# Side-chain variants of a nanobody against an archaeal Sm-like protein

The target was a putative snRNP Sm-like protein from Archaea, and the binder was a nanobody (VHH) of 124 residues.

Target sequence: MMNANVNFTQERPFDLLNKSIGKQVLVRLKNNLSIRGKITSFDAHMNIVMDGAEELDSSGELKAKLGIILLRGGNIIFVSPT

Starting nanobody: DVQLVESGGGLVQPGGSLRLSCAASGFTSSIVAMGWFRQAPGKEREFIGAIDVSSGSTYYAVSEKGRFTISRDNSKNTLYLQMNSLRPEDTAVYYCAAMVPVRGTDVLWTFGYWGQGTLVTVSS

The predicted pose of the binder on its target:
Amino acid sequence: MMNANVNFTQERPFDLLNKSIGKQVLVRLKNNLSIRGKITSFDAHMNIVMDGAEELDSSGELKAKLGIILLRGGNIIFVSPT
Amino acid sequence: DVQLVESGGGLVQPGGSLRLSCAASGFTSSIVAMGWFRQAPGKEREFIGAIDVSSGSTYYAVSEKGRFTISRDNSKNTLYLQMNSLRPEDTAVYYCAAMVPVRGTDVLWTFGYWGQGTLVTVSS
């Protein structure tokens, strides 16, 4: 028996975030902000809660430790698994 | 400068309801949102949801199935968590938290203030 399904399952942004729960990610925000940390939660509008969050400077070096933060979905440029 | 005090925890039977309160005092003008977390024994602290102070917009963790409702009384600087249809797995210490902008920006908010927590036990 063959799976005749030629409908490719595209990974939705929600699915990527769900797979990333509990894992370290890099997030690029508007205003050239880069944040690295563990995703612990998100909502239907892609607002993201992170633990152990760290702000990075333009060279990728640690700028500040932020602890637990909420990233507003409207400010996110991309999320990258690490 | 900001103090958060939770109340309303206690023992409740499965299927019951509780309303938690969180009173904010001190210099509260910097707060942009308030929210609830919980921590069950042996587990990591879990985000429940938050409310934007100025707009009243609410944010709920995707894992919440609508049994909990967050509201706020602006006149009293009091945050509420209404919990319905409680289950034994809801047993946890519930924490109130307040969010402030990082360096005055509206791009990034941090949970900068925390209460001491209130215990909710759901058991028959």
């Amino acid at each position: 028996m063959m799976n005749a399904n030629v409908n490719f399952t595209q990974e939705r942004p929600f699915d990527l975030l769900n797979k990333s729960i509990g894992k370290q990610v890099l997030v690029r925000l508007k205003n050239n902000l880069s944040i690295r940390g563990k995703i612990t939660s998100f909502d239907a509008h892609m607002n993201i809660v992170m633990d152990g969050a760290e702000e990075l400077d333009s060279s990728g070096e640690l700028k500040a430790k932020l602890g637990i933060i909420l990233l507003r979905g409207g400010n996110i440029i991309f999320v990258s698994p690490t | 400068d900001v103090q958060l005090v939770e109340s309303g925890g206690g023992l409740v039977q499965p299927g019951g309801s509780l309303r938690l309160s969180c009173a904010a005092s001190g210099f509260t003008s910097s707060i942009v949102a308030m929210g609830w977390f919980r921590q069950a024994p042996g587990k990591e602290r879990e985000f429940i949801g938050a409310i934007d102070v100025s707009s009243g917009s609410t944010y709920y963790a995707v894992s919440e199935k609508g049994r909990f409702t967050i509201s706020r009384d602006n006149s009293k600087n009091t945050l509420y968590l209404q919990m319905n249809s409680l289950r034994p797995e809801d047993t946890a210490v519930y924490y109130c938290a307040a969010m402030v902008p990082v360096r005055g920006t509206d791009v990034l908010w941090t949970f900068g203030y925390w209460g001491q927590g209130t215990l909710v036990t759901v058991s028959s």

Residues are numbered sequentially along each chain, not by an antibody scheme. The site lay mostly on the target's β-strands and included the hydrophobic residues L29, I35, V49, L66 and I68 to L71, along with the charged or polar K38, D43, E55, R72 and N75. All structures and outcomes described here were computed, and none was measured in an experiment. Each step made one mutation in the current lead, meaning the best design up to that point, and was compared with it.

## Step 1: V107P

The starting design had no reliably modelled pose, so the partners of its CDR3 residue V107 were unknown. Mutating it to proline gave a predicted loss, and the pose stayed unresolved. Proline restricts the backbone and lacks an amide hydrogen, either of which may have mattered.

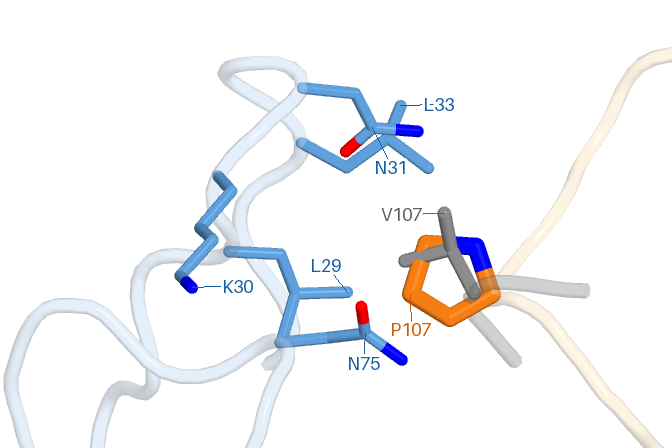
V107P near target L29, K30, N31, L33 and N75, with the old side chain in gray, the new one in orange and target residues in blue. Here and below, any dashes link polar atoms that lie close in one sampled model; the discussion ignores those that don't recur across predictions.

## Step 2: V102S

Serine replaced V102, another CDR3 residue without assignable contacts. The variant ranked worse than the start. It could not be placed on the target either, so a need for nonpolar surface here was only a chemical inference.

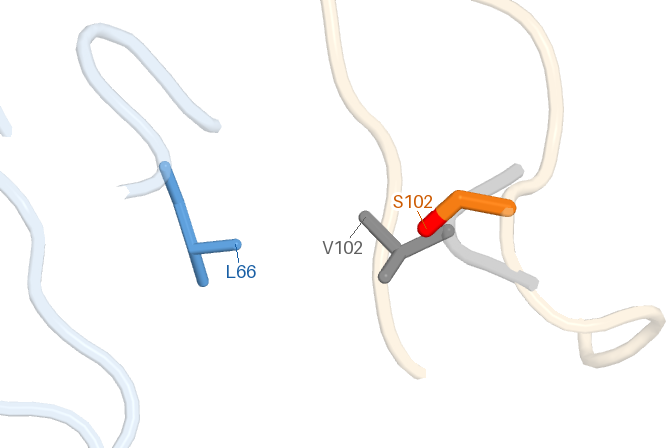
V102S beside target L66.

## Step 3: L108T

L108 in CDR3, its partners likewise undefined, became threonine. The predicted effect was negative. No dependable pose emerged to explain this, although threonine is shorter and more polar than leucine and may have offered too little hydrophobic surface.

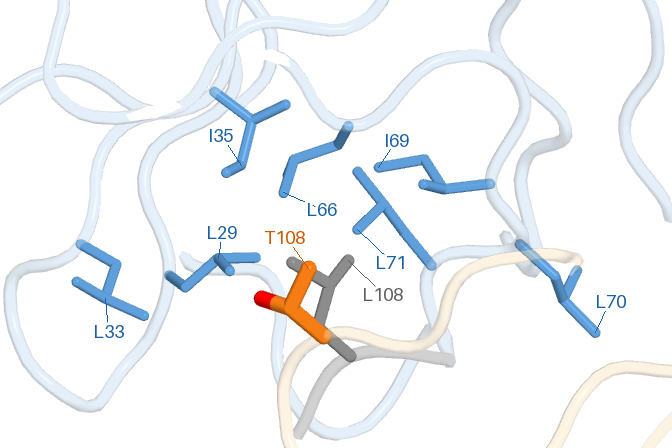
L108T among target L29, I35, L66, I69 and L71.

## Step 4: W109V

The neighbouring W109, also without known contacts, was reduced to valine. This was predicted to be damaging, and the starting design remained the lead. The pose was again uncertain, leaving loss of the broad indole ring as a plausible but unconfirmed cause.

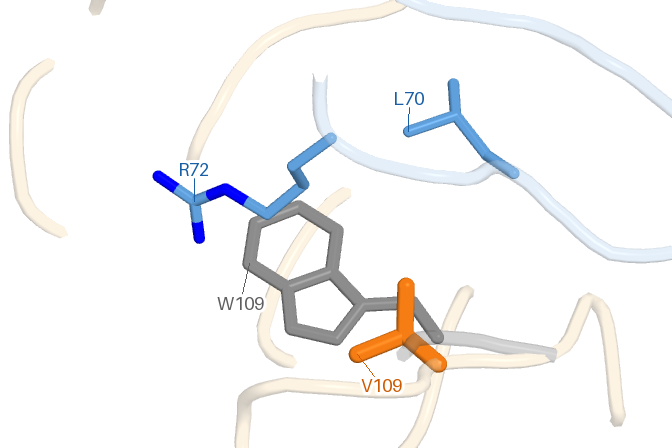
W109V with target L70 and R72.

## Step 5: Y59F

This mutation removed the hydroxyl from Y59 in CDR2, whose contacts were undetermined. The result was a predicted gain, and the variant became the current lead. The nanobody now adopted a defined pose, with F59 resting against target D43 and L70. A purely nonpolar ring probably suited the surface beside L70 better than one carrying a hydroxyl, which is costly to bury without a partner.

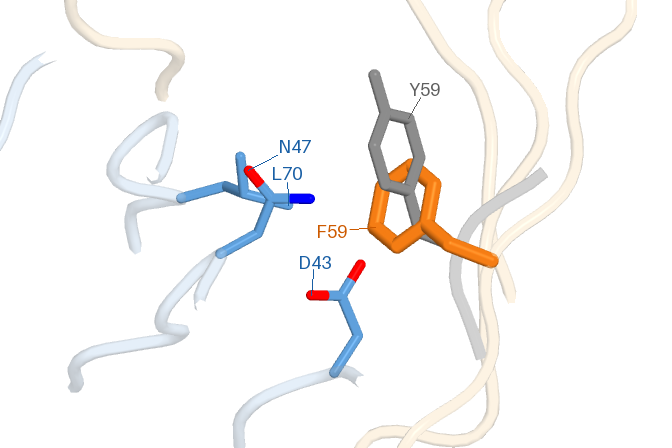
Y59F with target D43, N47 and L70.

## Step 6: F111G

In the Y59F lead, F111 of CDR3 lay against target I68, I69 and L70 and shared a main-chain hydrogen bond with I68. With glycine in its place, the design ranked worse and no longer had a clear pose. Glycine removes the side chain and loosens the backbone, so both packing and hydrogen bonding may have suffered.

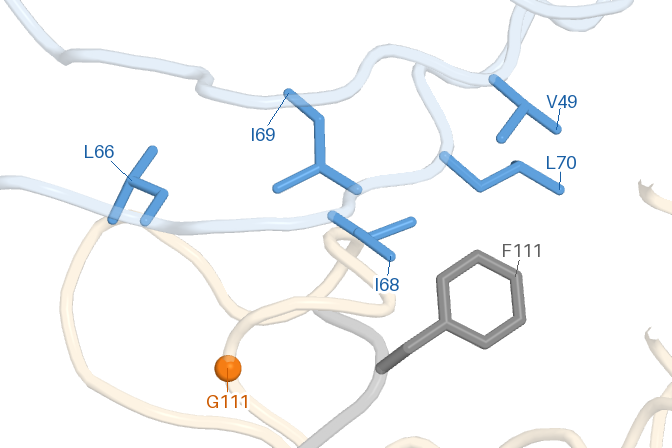
F111G laid onto the earlier design's pose, with target V49, L66, I68, I69 and L70.

## Step 7: L108E

Glutamate was substituted for the nanobody's L108, which touched target L66, I69 and L71. A large predicted loss followed, and the variant could not be positioned reliably. A carboxylate among these aliphatic side chains would give up its water without meeting a compensating charge, which was the likely penalty.

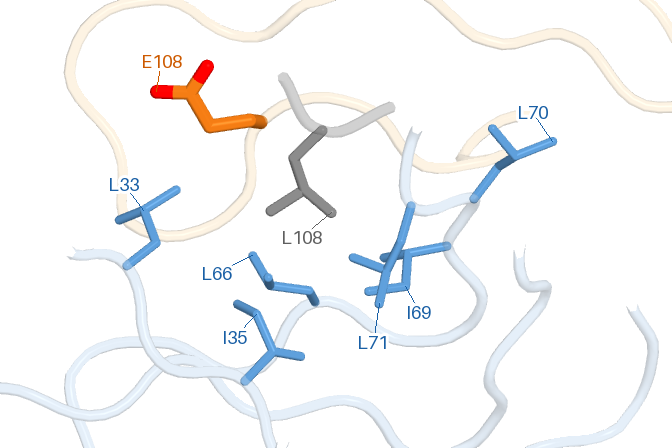
L108E superimposed on the earlier design's pose, with target I35, L66, I69 and L71.

## Step 8: W109Y

The nanobody's W109, which formed a backbone hydrogen bond with target L70 and leaned on R72, was changed to tyrosine. The predicted effect was negative, and the pose became uncertain. Aromatic character alone seemed insufficient, perhaps because tyrosine, like valine, covers less of the long arginine side chain than tryptophan does.

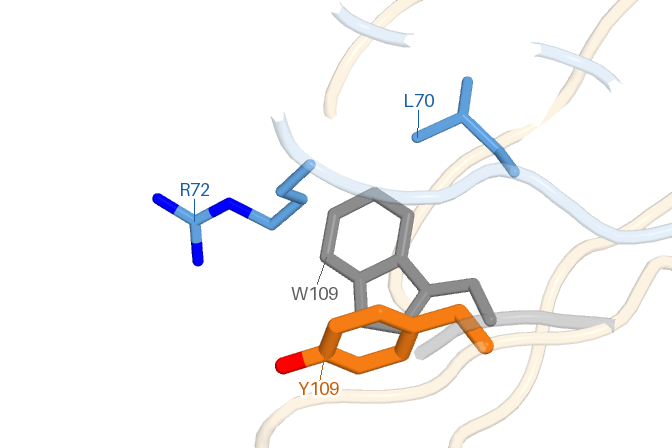
W109Y beside target L70 and R72.

## Step 9: L108I

L108, in contact with target L66, I69 and L71, was exchanged for its isomer isoleucine. The variant ranked far better, making Y59F + L108I the current lead. I108 kept those partners and also reached target L29 and I35. Since the two residues are equal in size, shape probably accounted for the closer fit to this hydrophobic patch. Branching at the β-carbon also favours an extended backbone, although the threonine result suggested that branching alone was not enough.

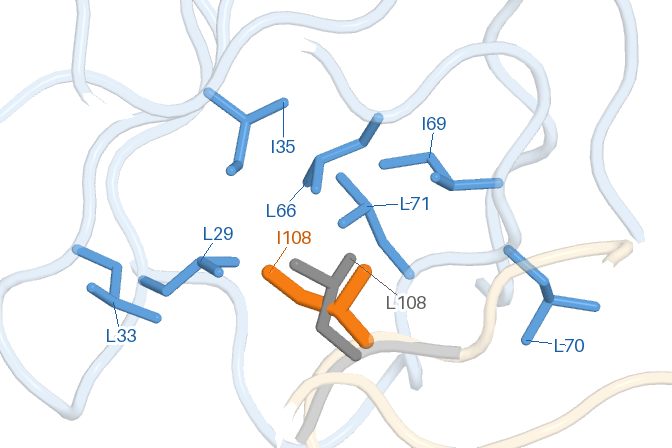
L108I among target L29, I35, L66, I69 and L71.

## Step 10: F59R

Arginine replaced F59, the CDR2 ring lying against target D43 and L70. The mutation was predicted to be severely damaging. R59 formed a salt bridge with D43, but it lost the contact with L70 and brought its positive charge close to target R72. Repulsion and lost nonpolar packing apparently outweighed the new ion pair.

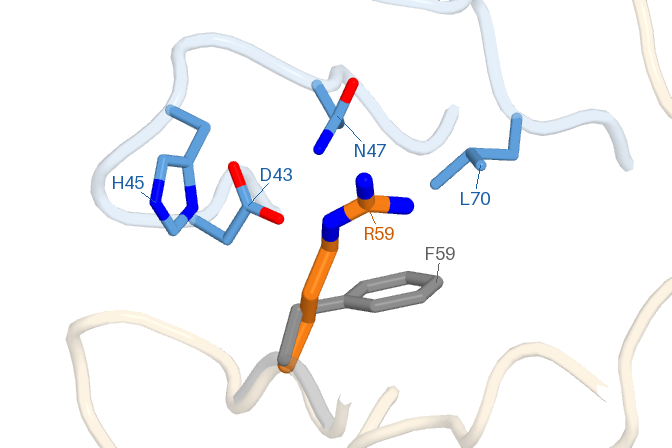
F59R with target D43, H45, N47 and L70.

## Step 11: D106Y

D106 in CDR3, which made a salt bridge with target R72, became tyrosine. This design ranked far worse than the lead. Y106 only grazed target R72 and N75, and the framework residue F37 lost its contact with target V49. The neutral ring seemed to surrender a charge pair while providing little packing in return.

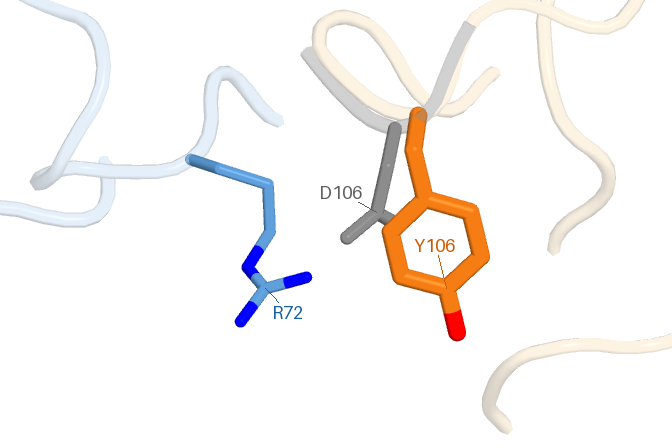
D106Y beside target R72.

## Step 12: I108W

Tryptophan was introduced at I108, which nestled among target L29, I35, L66, I69 and L71. The predicted effect was strongly negative. W108 retained these neighbours and added E55, but the nanobody shifted. Its F47 moved from target S41 to I68, and its S57 gained packing and a hydrogen bond with D43. Meanwhile its F37 left target V49, and its E44 lost a salt bridge with K38. The indole was probably too bulky for the patch.

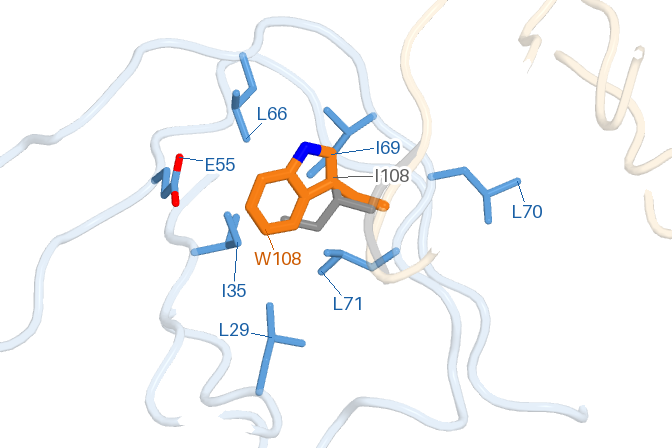
I108W with target L29, I35, E55, L66, I69 and L71.

## Step 13: V102T

The nanobody's V102 touched target L66, and threonine exchanged one of its methyl groups for a hydroxyl. The predicted loss was large, with no well-defined pose remaining. Because threonine nearly matches valine in shape, this result and the earlier serine variant pointed to polarity as the problem.

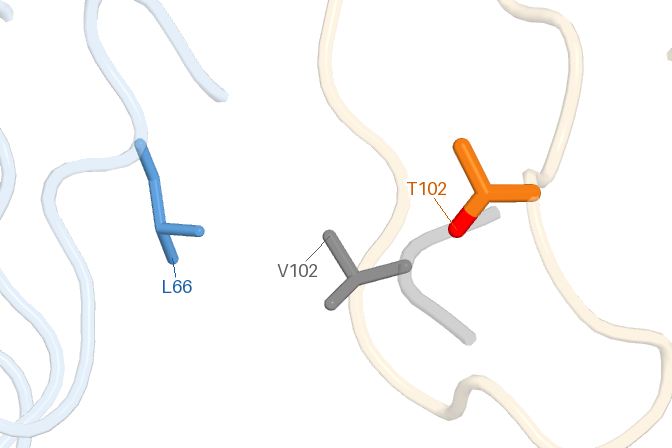
V102T laid onto the earlier design's pose, next to target L66.

## Step 14: W109V

Valine replaced W109 in the Y59F + L108I lead, where the tryptophan contacted target L70 and R72 and was hydrogen-bonded to L70 through the backbone. The variant ranked far worse and lacked a dependable pose. A small aliphatic side chain presumably could not span both target residues.

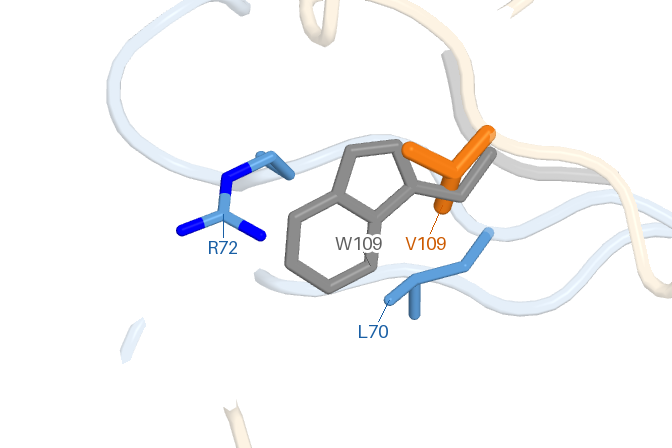
W109V next to target L70 and R72.

## Step 15: I108M

I108, still surrounded by target L29, I35, L66, I69 and L71, was mutated to methionine. The change was predicted to be highly damaging. M108 kept I35, L66 and L71 but lost L29 and I69, and the nanobody's F37 parted from target V49. A flexible, unbranched chain appeared to fill the patch less well, despite being hydrophobic.

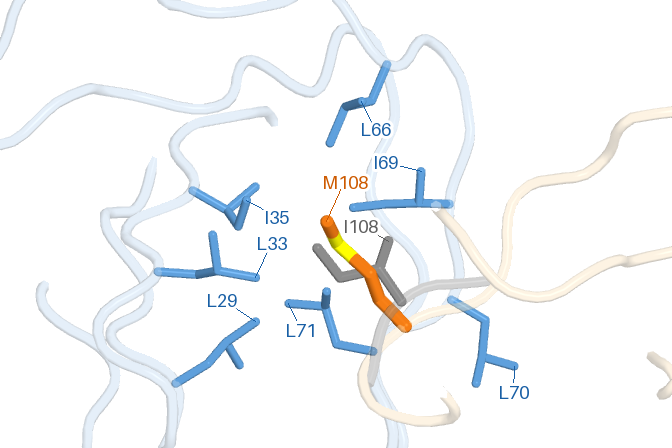
I108M among target L29, I35, L66, I69 and L71.

## Step 16: F111M

Methionine took the place of F111, which contacted target I68, I69 and L70 and paired with the backbone of I68. The mutation was predicted to be advantageous, and Y59F + L108I + F111M became the current lead. M111 preserved the hydrogen bond and the packing with I68 and I69, but no longer touched L70, and the nanobody's F37 lost target V49. The contacts therefore did not explain the gain, though a flexible side chain may have settled more easily than a rigid ring.

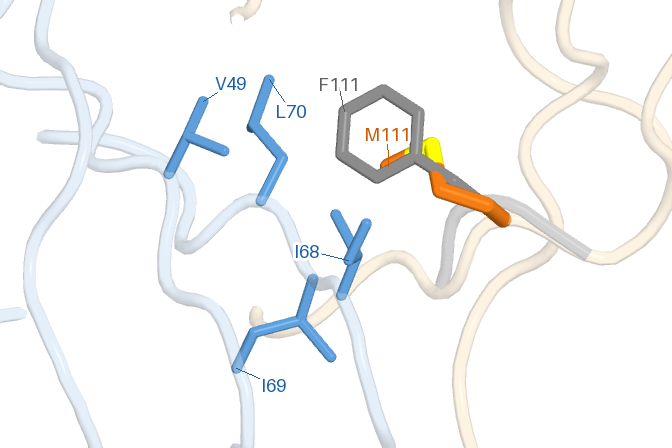
F111M with target V49, I68, I69 and L70.

## Step 17: V107G

V107, which touched target N75 and made a main-chain hydrogen bond with R72, was trimmed to glycine. This was predicted to be tolerated: the variant ranked about level with the lead and was not carried forward. G107 kept the hydrogen bond but lost N75, and the nanobody's F59 no longer touched target D43. The position seemed to act mainly through its backbone, consistent with the earlier loss on introducing proline.

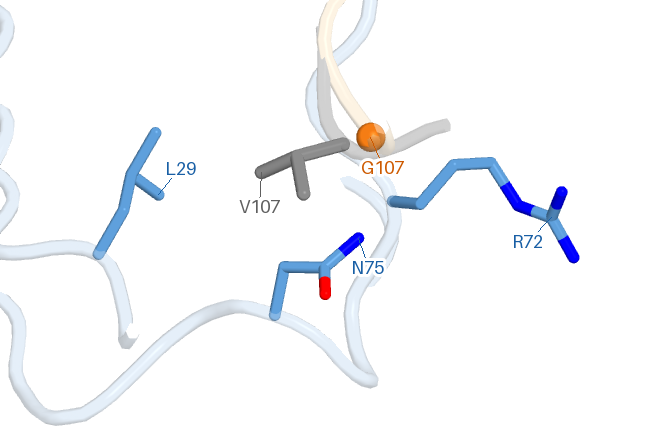
V107G near target L29, R72 and N75.

## Step 18: I108W

In the lead carrying M111, tryptophan replaced an I108 that contacted target L29, I35, I69 and L71. The outcome was a large predicted loss. W108 additionally reached target L33, E55 and L66, but the backbone hydrogen bond between M111 and target I68 disappeared. As before, the bulky ring seemed to gain local contacts by disturbing the interface elsewhere.

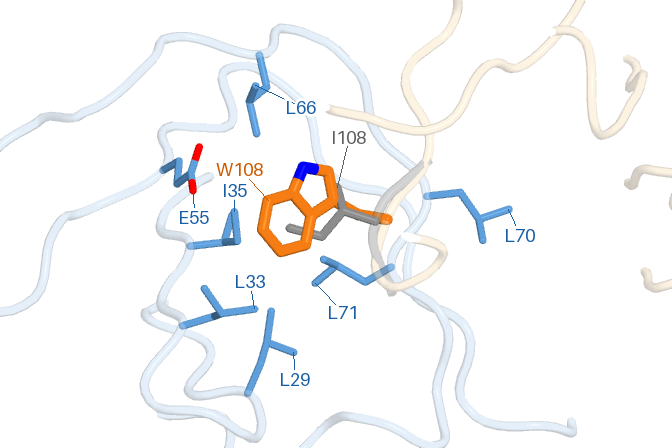
I108W with target L29, L33, I35, E55, L66 and L71.

## Step 19: W109V

In the same lead, W109 lay against target L70 and R72 and paired with the L70 backbone. Its mutation to valine had a strongly negative predicted effect. This time a pose persisted, in which V109 kept both interactions with L70 but lost R72, while the nanobody's F59 gained a contact with target N47. Packing against R72 was thus the likely contribution that valine could not supply.

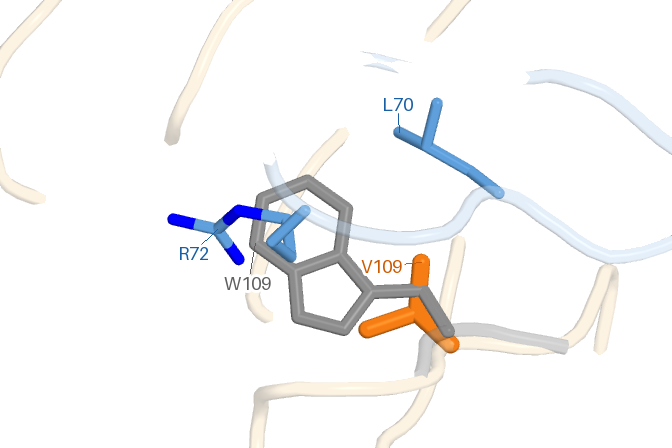
W109V alongside target L70 and R72.

## Y59F + L108I + F111M and the preferences of the target

The best design of the series was Y59F + L108I + F111M, which ranked far better than the start and had a well-defined predicted interface.

Final nanobody: DVQLVESGGGLVQPGGSLRLSCAASGFTSSIVAMGWFRQAPGKEREFIGAIDVSSGSTFYAVSEKGRFTISRDNSKNTLYLQMNSLRPEDTAVYYCAAMVPVRGTDVIWTMGYWGQGTLVTVSS

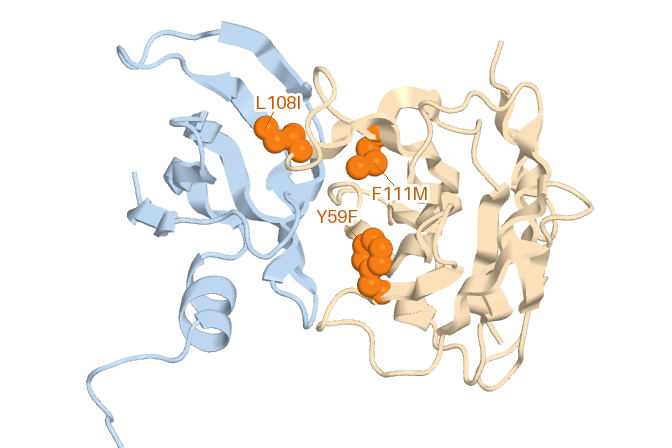
The whole final complex, with the target in pale blue, the nanobody in pale orange and the side chains changed by Y59F + L108I + F111M as orange spheres.

CDR3 carried the core of the modelled interface. The backbones of V107, W109 and M111 paired in strand-like fashion with target R72, L70 and I68, respectively, while T110 hydrogen-bonded to the backbone of target L66 and R103 formed a salt bridge with target E55. The framework added contacts that no mutation tested: F37 and W114 with target I68, F47 with S41 and V49, V62 with F42 and D43, and E44 with K38.

The predictions favoured a binder that preserved this backbone pairing and supported it with well-fitted hydrophobic side chains. These were isoleucine at 108 for the target's aliphatic patch, tryptophan at 109 against L70 and R72, valine at 102 beside L66, and phenylalanine at 59 beside D43 and L70. At 111, methionine was preferred to phenylalanine, and phenylalanine to glycine. Aspartate was favoured over tyrosine at 106, although its salt bridge was not among the final contacts, and position 107 accepted valine or glycine.

The predictions disfavoured proline at 107, polar side chains at 102 and 108, smaller residues at 109, and a positive charge at 59 near target R72. At 108 they also disfavoured flexible methionine and bulky tryptophan, suggesting that matching the shape of the target's hydrophobic patch mattered more than touching as much of it as possible.